# Substitutions in a minibinder against TsaE

A loop phenylalanine, close to a proline and just ahead of a β-strand, marks the site studied here on the tRNA threonylcarbamoyladenosine biosynthesis protein TsaE from Verrucomicrobiota. All structures and binding changes are computed by a model, not measured.

Target: MQHVVSFISNSPEETFELGRQWASDVSSGWIIGLMGDLGTGKTQLIKGLSVGMGIEAIVSSPTFSLLQEHDEEGRLSLAHIDLYRLESQTEIVGAGLEHFLVSPHGVTAVEWYERWLVAKWQPGQALPESVHPSEGVTLRLAVLSDIGETEREIKYEDFSG

Starting minibinder, 69 residues: MYFIIKRDKNGDVEIDIVEYEEDVTPDYYFLADYNEDSDLFYVRDKNGNSLLLDPDGFVLFLEQFAAER

Binder Gly48, Ser50 and Leu52 pair with the target backbone from Leu66 to Asp71. Binder Leu40 and Leu52 cover a hydrophobic patch formed by target Leu66, Leu67, Ala95 and Leu97, while binder Asp54 forms a salt bridge with target Arg85. Leu60, on the binder's helix, rests against the phenylalanine, target Phe64.

## Trial 1

Together, leucine 40 to tryptophan, glycine 48 to lysine, asparagine 49 to methionine and serine 50 to valine are predicted to destabilize the complex greatly. They alter both the hydrophobic contact and the pairing segment, but the binder cannot be placed reliably, so the cause stays open.

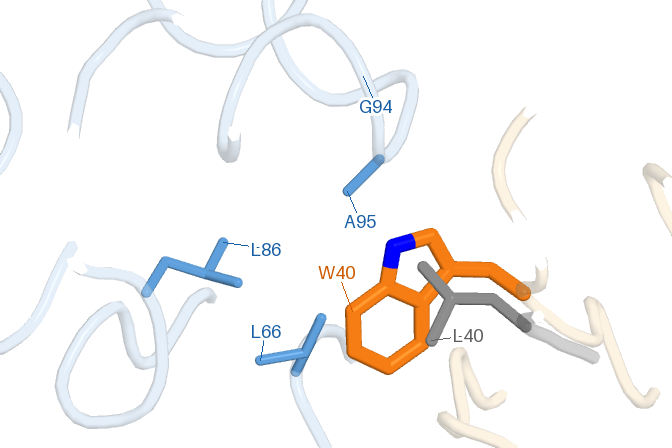
Leucine 40 to tryptophan near target Leu66 and Ala95, with the old side chain gray, the new one orange and target residues blue. Only one of the repeated predictions is pictured each time, with dashes for its possible hydrogen bonds; the text counts only contacts that most of the models share.

## Trial 2

Isoleucine 15 to valine, leucine 40 to phenylalanine, leucine 51 to glutamate and leucine 60 to glutamate give a predicted destabilization. Binder position 15 has no lasting contact, and Phe40 keeps the leucine's partners. Binder Glu51 leaves target Ile58 and hydrogen-bonds to target Ser65 and Gln68, while binder Glu60 shifts from target Phe64 to Pro62 and Thr63. Partly burying a charge at position 51 may be costly.

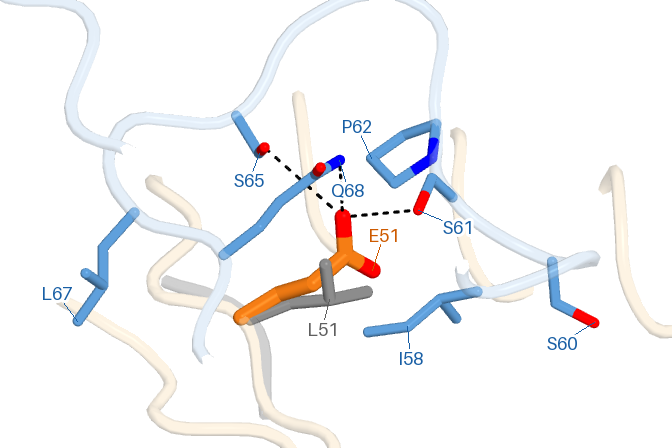
Leucine 51 to glutamate among target Ile58, Pro62, Ser65 and Gln68.

## Trial 3

Leucine 40, glycine 48 and leucine 52 each change to tyrosine, and asparagine 49 to histidine; the set is predicted to destabilize the complex severely. No dependable arrangement emerges. Aromatic rings may crowd the patch that the leucines cover, though neither is tested alone.

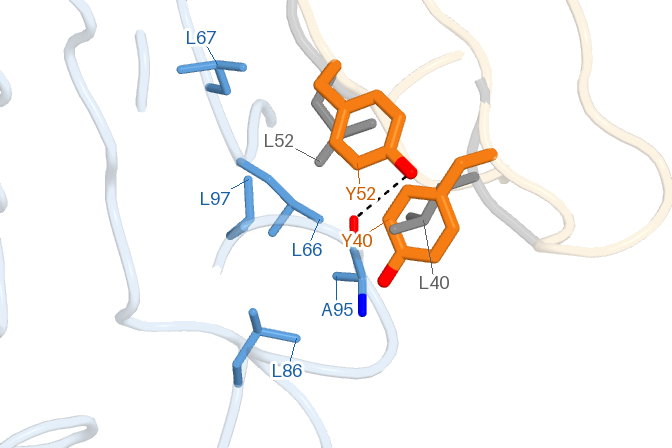
Leucine 52 to tyrosine and leucine 40 to tyrosine beside target Leu66, Leu67, Ala95 and Leu97.

## Trial 4

Leucine 53 to histidine is predicted to destabilize the complex. This binder strand residue stays against target Ser65 and adds a hydrogen bond to the backbone of target Phe64. The bond perhaps fails to repay the cost of stripping water from a polar ring.

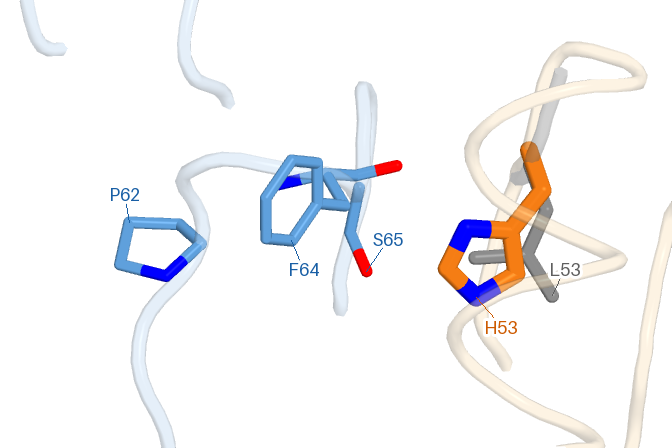
Leucine 53 to histidine with target Pro62, Phe64 and Ser65.

## Trial 5

On its own, leucine 60 to glutamate is predicted to stabilize the complex. The helix residue trades target Phe64 for Pro62 and Thr63, hydrogen-bonding to the threonine's backbone and side chain. Binder Leu53 also reaches target Pro62, and binder Gln64 bonds to the backbone of target Ser61. A carboxylate seems to suit this loop's hydrogen-bond donors, suggesting that trial 2's loss involves its other substitutions. Glu60 enters the working design.

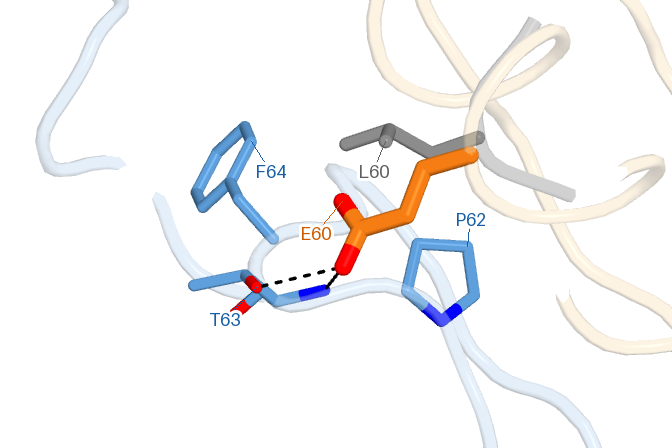
Leucine 60 to glutamate with target Pro62, Thr63 and Phe64.

## Trial 6

With glycine 48 to lysine, asparagine 49 to methionine, serine 50 to glycine and leucine 53 to glycine, the predicted destabilization is large. Backbone pairing survives, but binder Met49 only rests against target His70, where asparagine makes a hydrogen bond. Binder Gly53 gives up target Pro62 and Ser65, and binder Glu60 loses much of its hold on the loop. The flexible glycines may also loosen the strand.

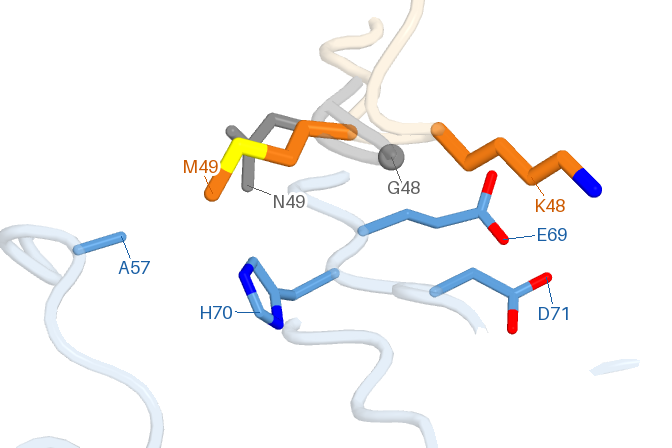
Glycine 48 to lysine and asparagine 49 to methionine near target Glu69, His70 and Asp71.

## Trial 7

Serine 50 to tyrosine is predicted to destabilize the complex. The residue keeps its backbone bond to target Glu69 and lays its ring against target Glu69 and Asp71. Binder Phe30 and Phe61 gain contact with target Val59, while binder Gln64 loses its bond to target Ser61. The ring may shield the acidic groups from water, offsetting the extra packing.

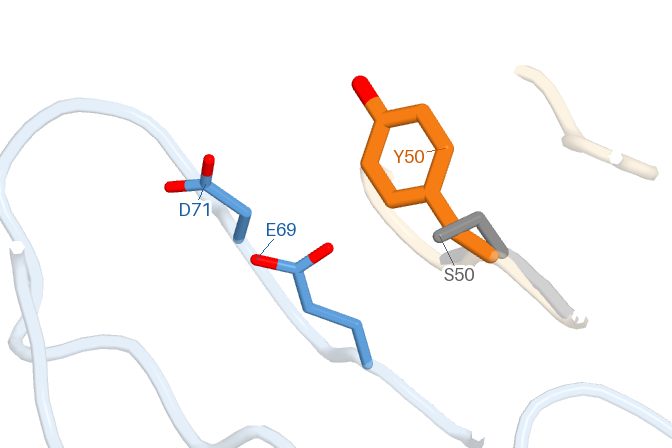
Serine 50 to tyrosine beside target Glu69 and Asp71.

## Trial 8

Changing leucine 52 to tryptophan lowers the complex's predicted stability. Backbone pairing holds, but the side chain leaves target Leu66 and extends to target Gly96 and Phe100. The patch apparently fits a branched aliphatic group better than a broad ring.

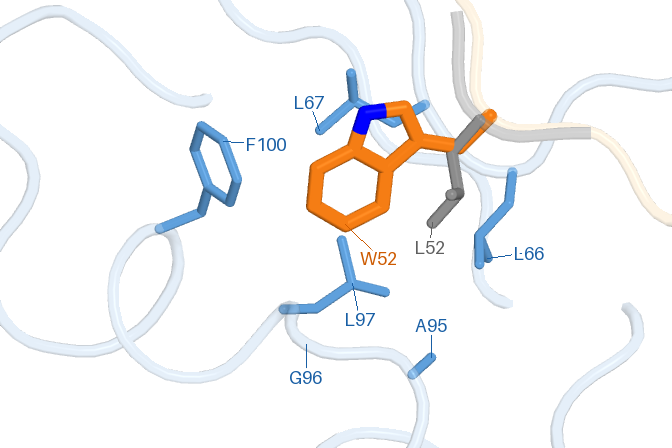
Leucine 52 to tryptophan among target Leu66, Leu67, Gly96, Leu97 and Phe100.

## Trial 9

Serine 38 to lysine, leucine 40 to valine, glutamate 60 to asparagine and phenylalanine 61 to tyrosine are predicted to destabilize the complex sharply. The modelled arrangement is too uncertain to read. Shorter side chains at binder positions 40 and 60 might fall short of the hydrophobic patch and target Thr63, respectively.

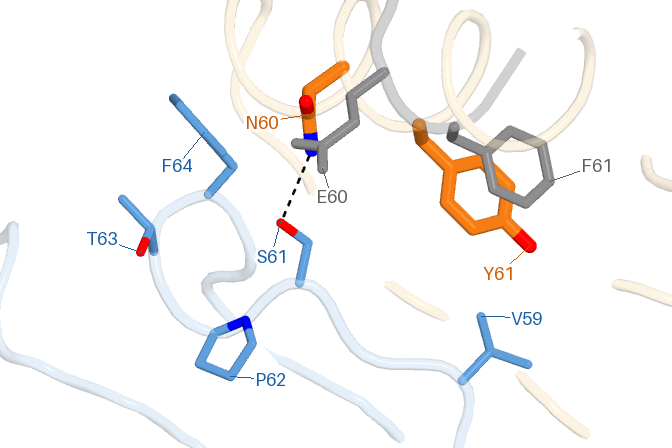
Glutamate 60 to asparagine and phenylalanine 61 to tyrosine near target Pro62, Thr63 and Phe64.

## Trial 10

Phenylalanine 30 to tyrosine, serine 50 to alanine, leucine 51 to methionine and glycine 57 to aspartate are jointly predicted to stabilize the complex. On the binder helix, Asp57 meets target Phe64 and forms a salt bridge with target Arg85, where glycine only grazes target Pro62. Flexible binder Met51 keeps target Pro62 and exchanges target Gln68 for Ile58 and Ser61. Binder Ala50 retains the backbone pairing, and Tyr30 merely brushes the target. The salt bridge and methionine packing are plausible contributors, but neither is isolated. All four substitutions carry forward.

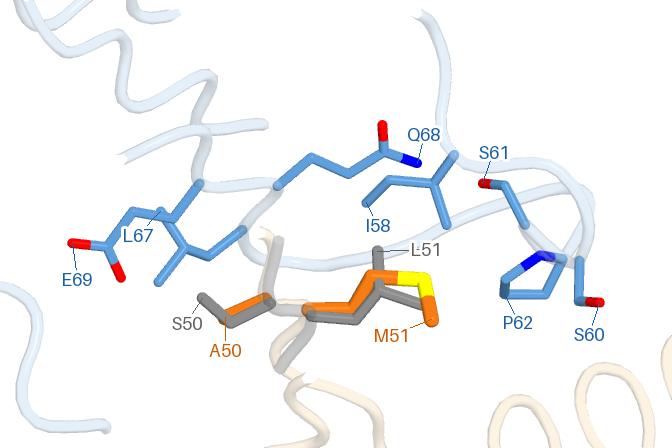
Leucine 51 to methionine and serine 50 to alanine with target Ile58, Ser61, Pro62 and Glu69.

## Trial 11

Phenylalanine 65 to asparagine is predicted to destabilize the complex. The helix residue's faint contact with target Ser60 disappears; binder Asn49 and Met51 also lose target Ile58, and binder Phe61 loses target Ser60. The ring may therefore support other interface residues.

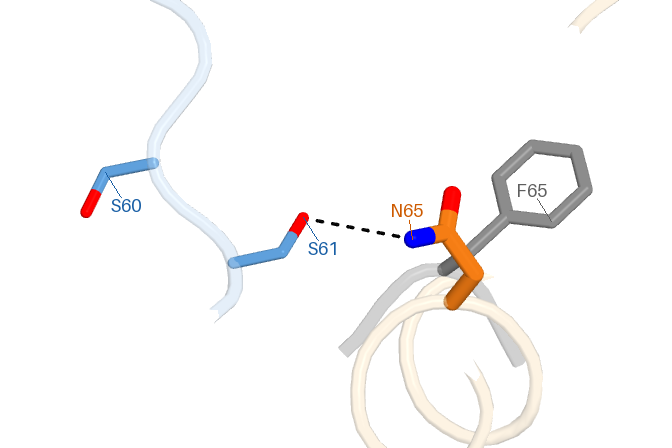
Phenylalanine 65 to asparagine near target Ser60 and Ser61.

## Trial 12

For aspartate 57 to glutamate, the model predicts a strongly destabilized complex and finds no trustworthy placement. The charge is unchanged, so aspartate's shorter reach probably matters beside target Phe64 and Arg85.

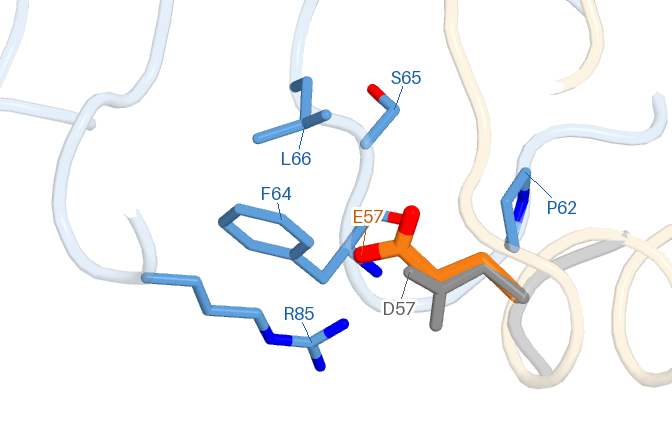
Aspartate 57 to glutamate, overlaid on the working design's pose, with target Pro62, Phe64 and Arg85.

## Trial 13

Asparagine 47 to lysine, alanine 50 to serine, aspartate 57 to alanine and glutamate 60 to leucine are predicted to destabilize the complex. Contacts at binder positions 47 and 50 are unchanged. Removing the helix acids erases their bonds to target Arg85 and Thr63, the likeliest cause. Binder Tyr42 also loses its hydrogen bond to target Glu69, although binder Leu52 gains target Ala95.

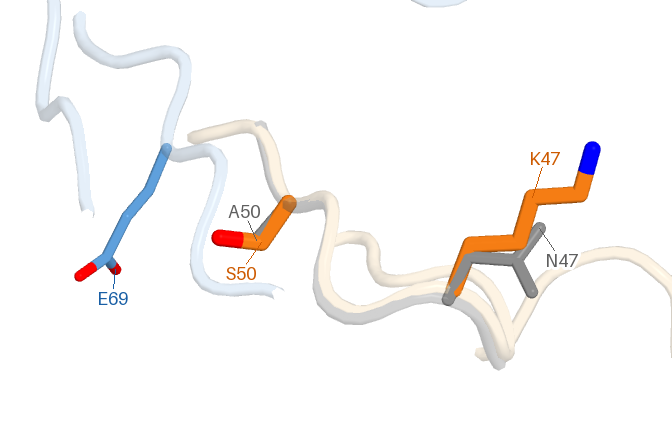
Alanine 50 to serine and asparagine 47 to lysine with target Glu69.

## Trial 14

Serine 38 to lysine brings a predicted loss of stability. This binder loop residue now sits more firmly against target Gly94, but binder Leu52 loses target Leu97, which may be the more valuable contact.

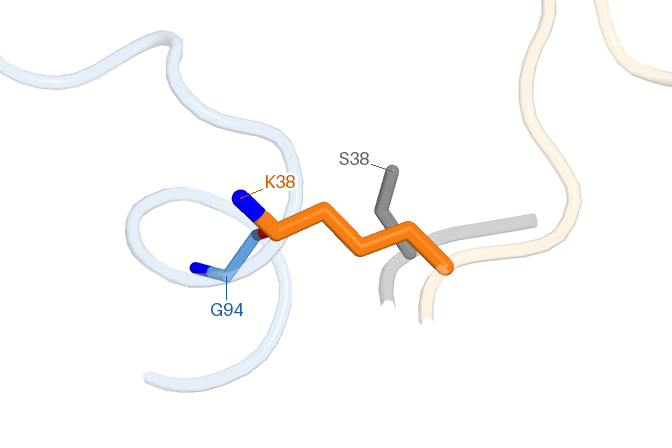
Serine 38 to lysine beside target Gly94.

## Trial 15

Aspartate 54 to glutamine is predicted to stabilize the complex. In this binder loop, a hydrogen bond replaces the salt bridge to target Arg85, and binder Asp57 gains contact with target Pro62. With Asp57 already pairing with the arginine, a neutral amide may ease repulsion between neighboring acids. The working design takes Gln54.

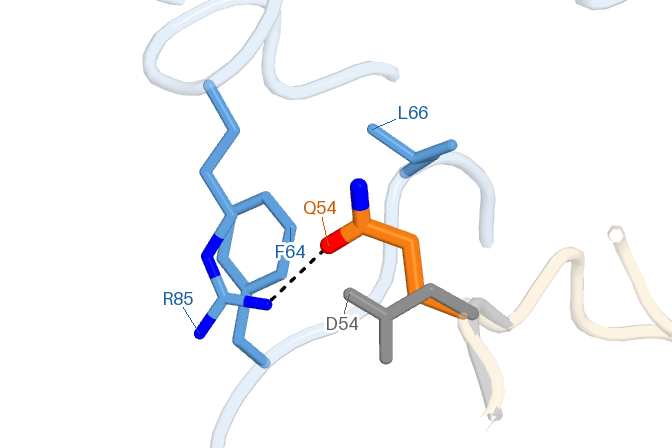
Aspartate 54 to glutamine with target Phe64, Leu66 and Arg85.

## Trial 16

Phenylalanine 61 to glutamine is predicted to destabilize the complex. The binder helix's ring lies against target Ser60 and Pro62, which glutamine only skims. Binder Asn49 and Met51 lose target Ile58, and Met51 also loses target Ser61. An aromatic face likely suits the proline better than an amide does.

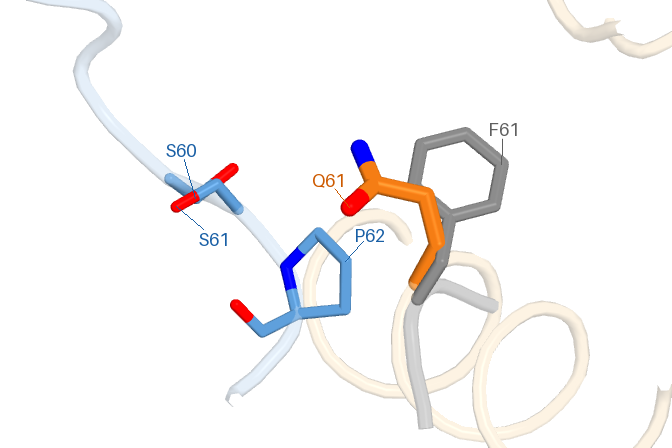
Phenylalanine 61 to glutamine near target Ser60, Ser61 and Pro62.

## The final design

The best design comes from trial 15 and carries Tyr30, Ala50, Met51, Gln54, Asp57 and Glu60. Its complex is predicted to be far more stable than the starting one.

Final sequence: MYFIIKRDKNGDVEIDIVEYEEDVTPDYYYLADYNEDSDLFYVRDKNGNAMLLQPDDFVEFLEQFAAER

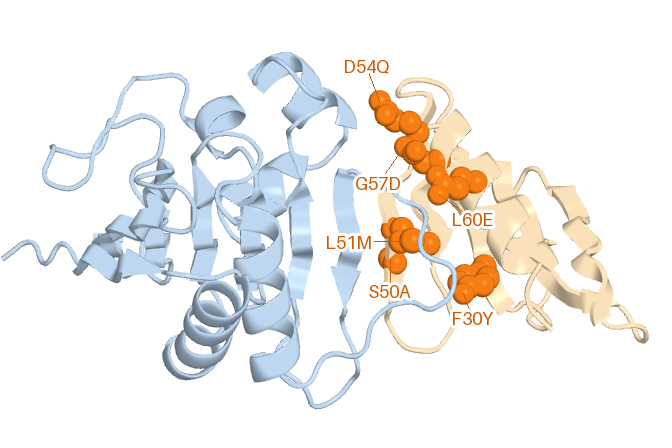
The whole final complex, with the target pale blue, the binder pale orange and side chains that differ from the start as orange spheres.

The predictions favor a binder that pairs with the target backbone from Leu66 to Asp71, with a small residue at binder position 50. Leucines at binder positions 40 and 52 cover the hydrophobic patch. Nonpolar binder Met51, Leu53 and Phe61 surround target Pro62, apparently supported by binder Phe65. The preferred polar partners are binder Glu60 for target Thr63, and binder Asp57 with neutral Gln54 for target Arg85.

The predictions disfavor bulky aromatics at binder positions 50 and 52, histidine at 53, lysine at 38, a longer acid at 57, and amides in place of the rings at 61 and 65.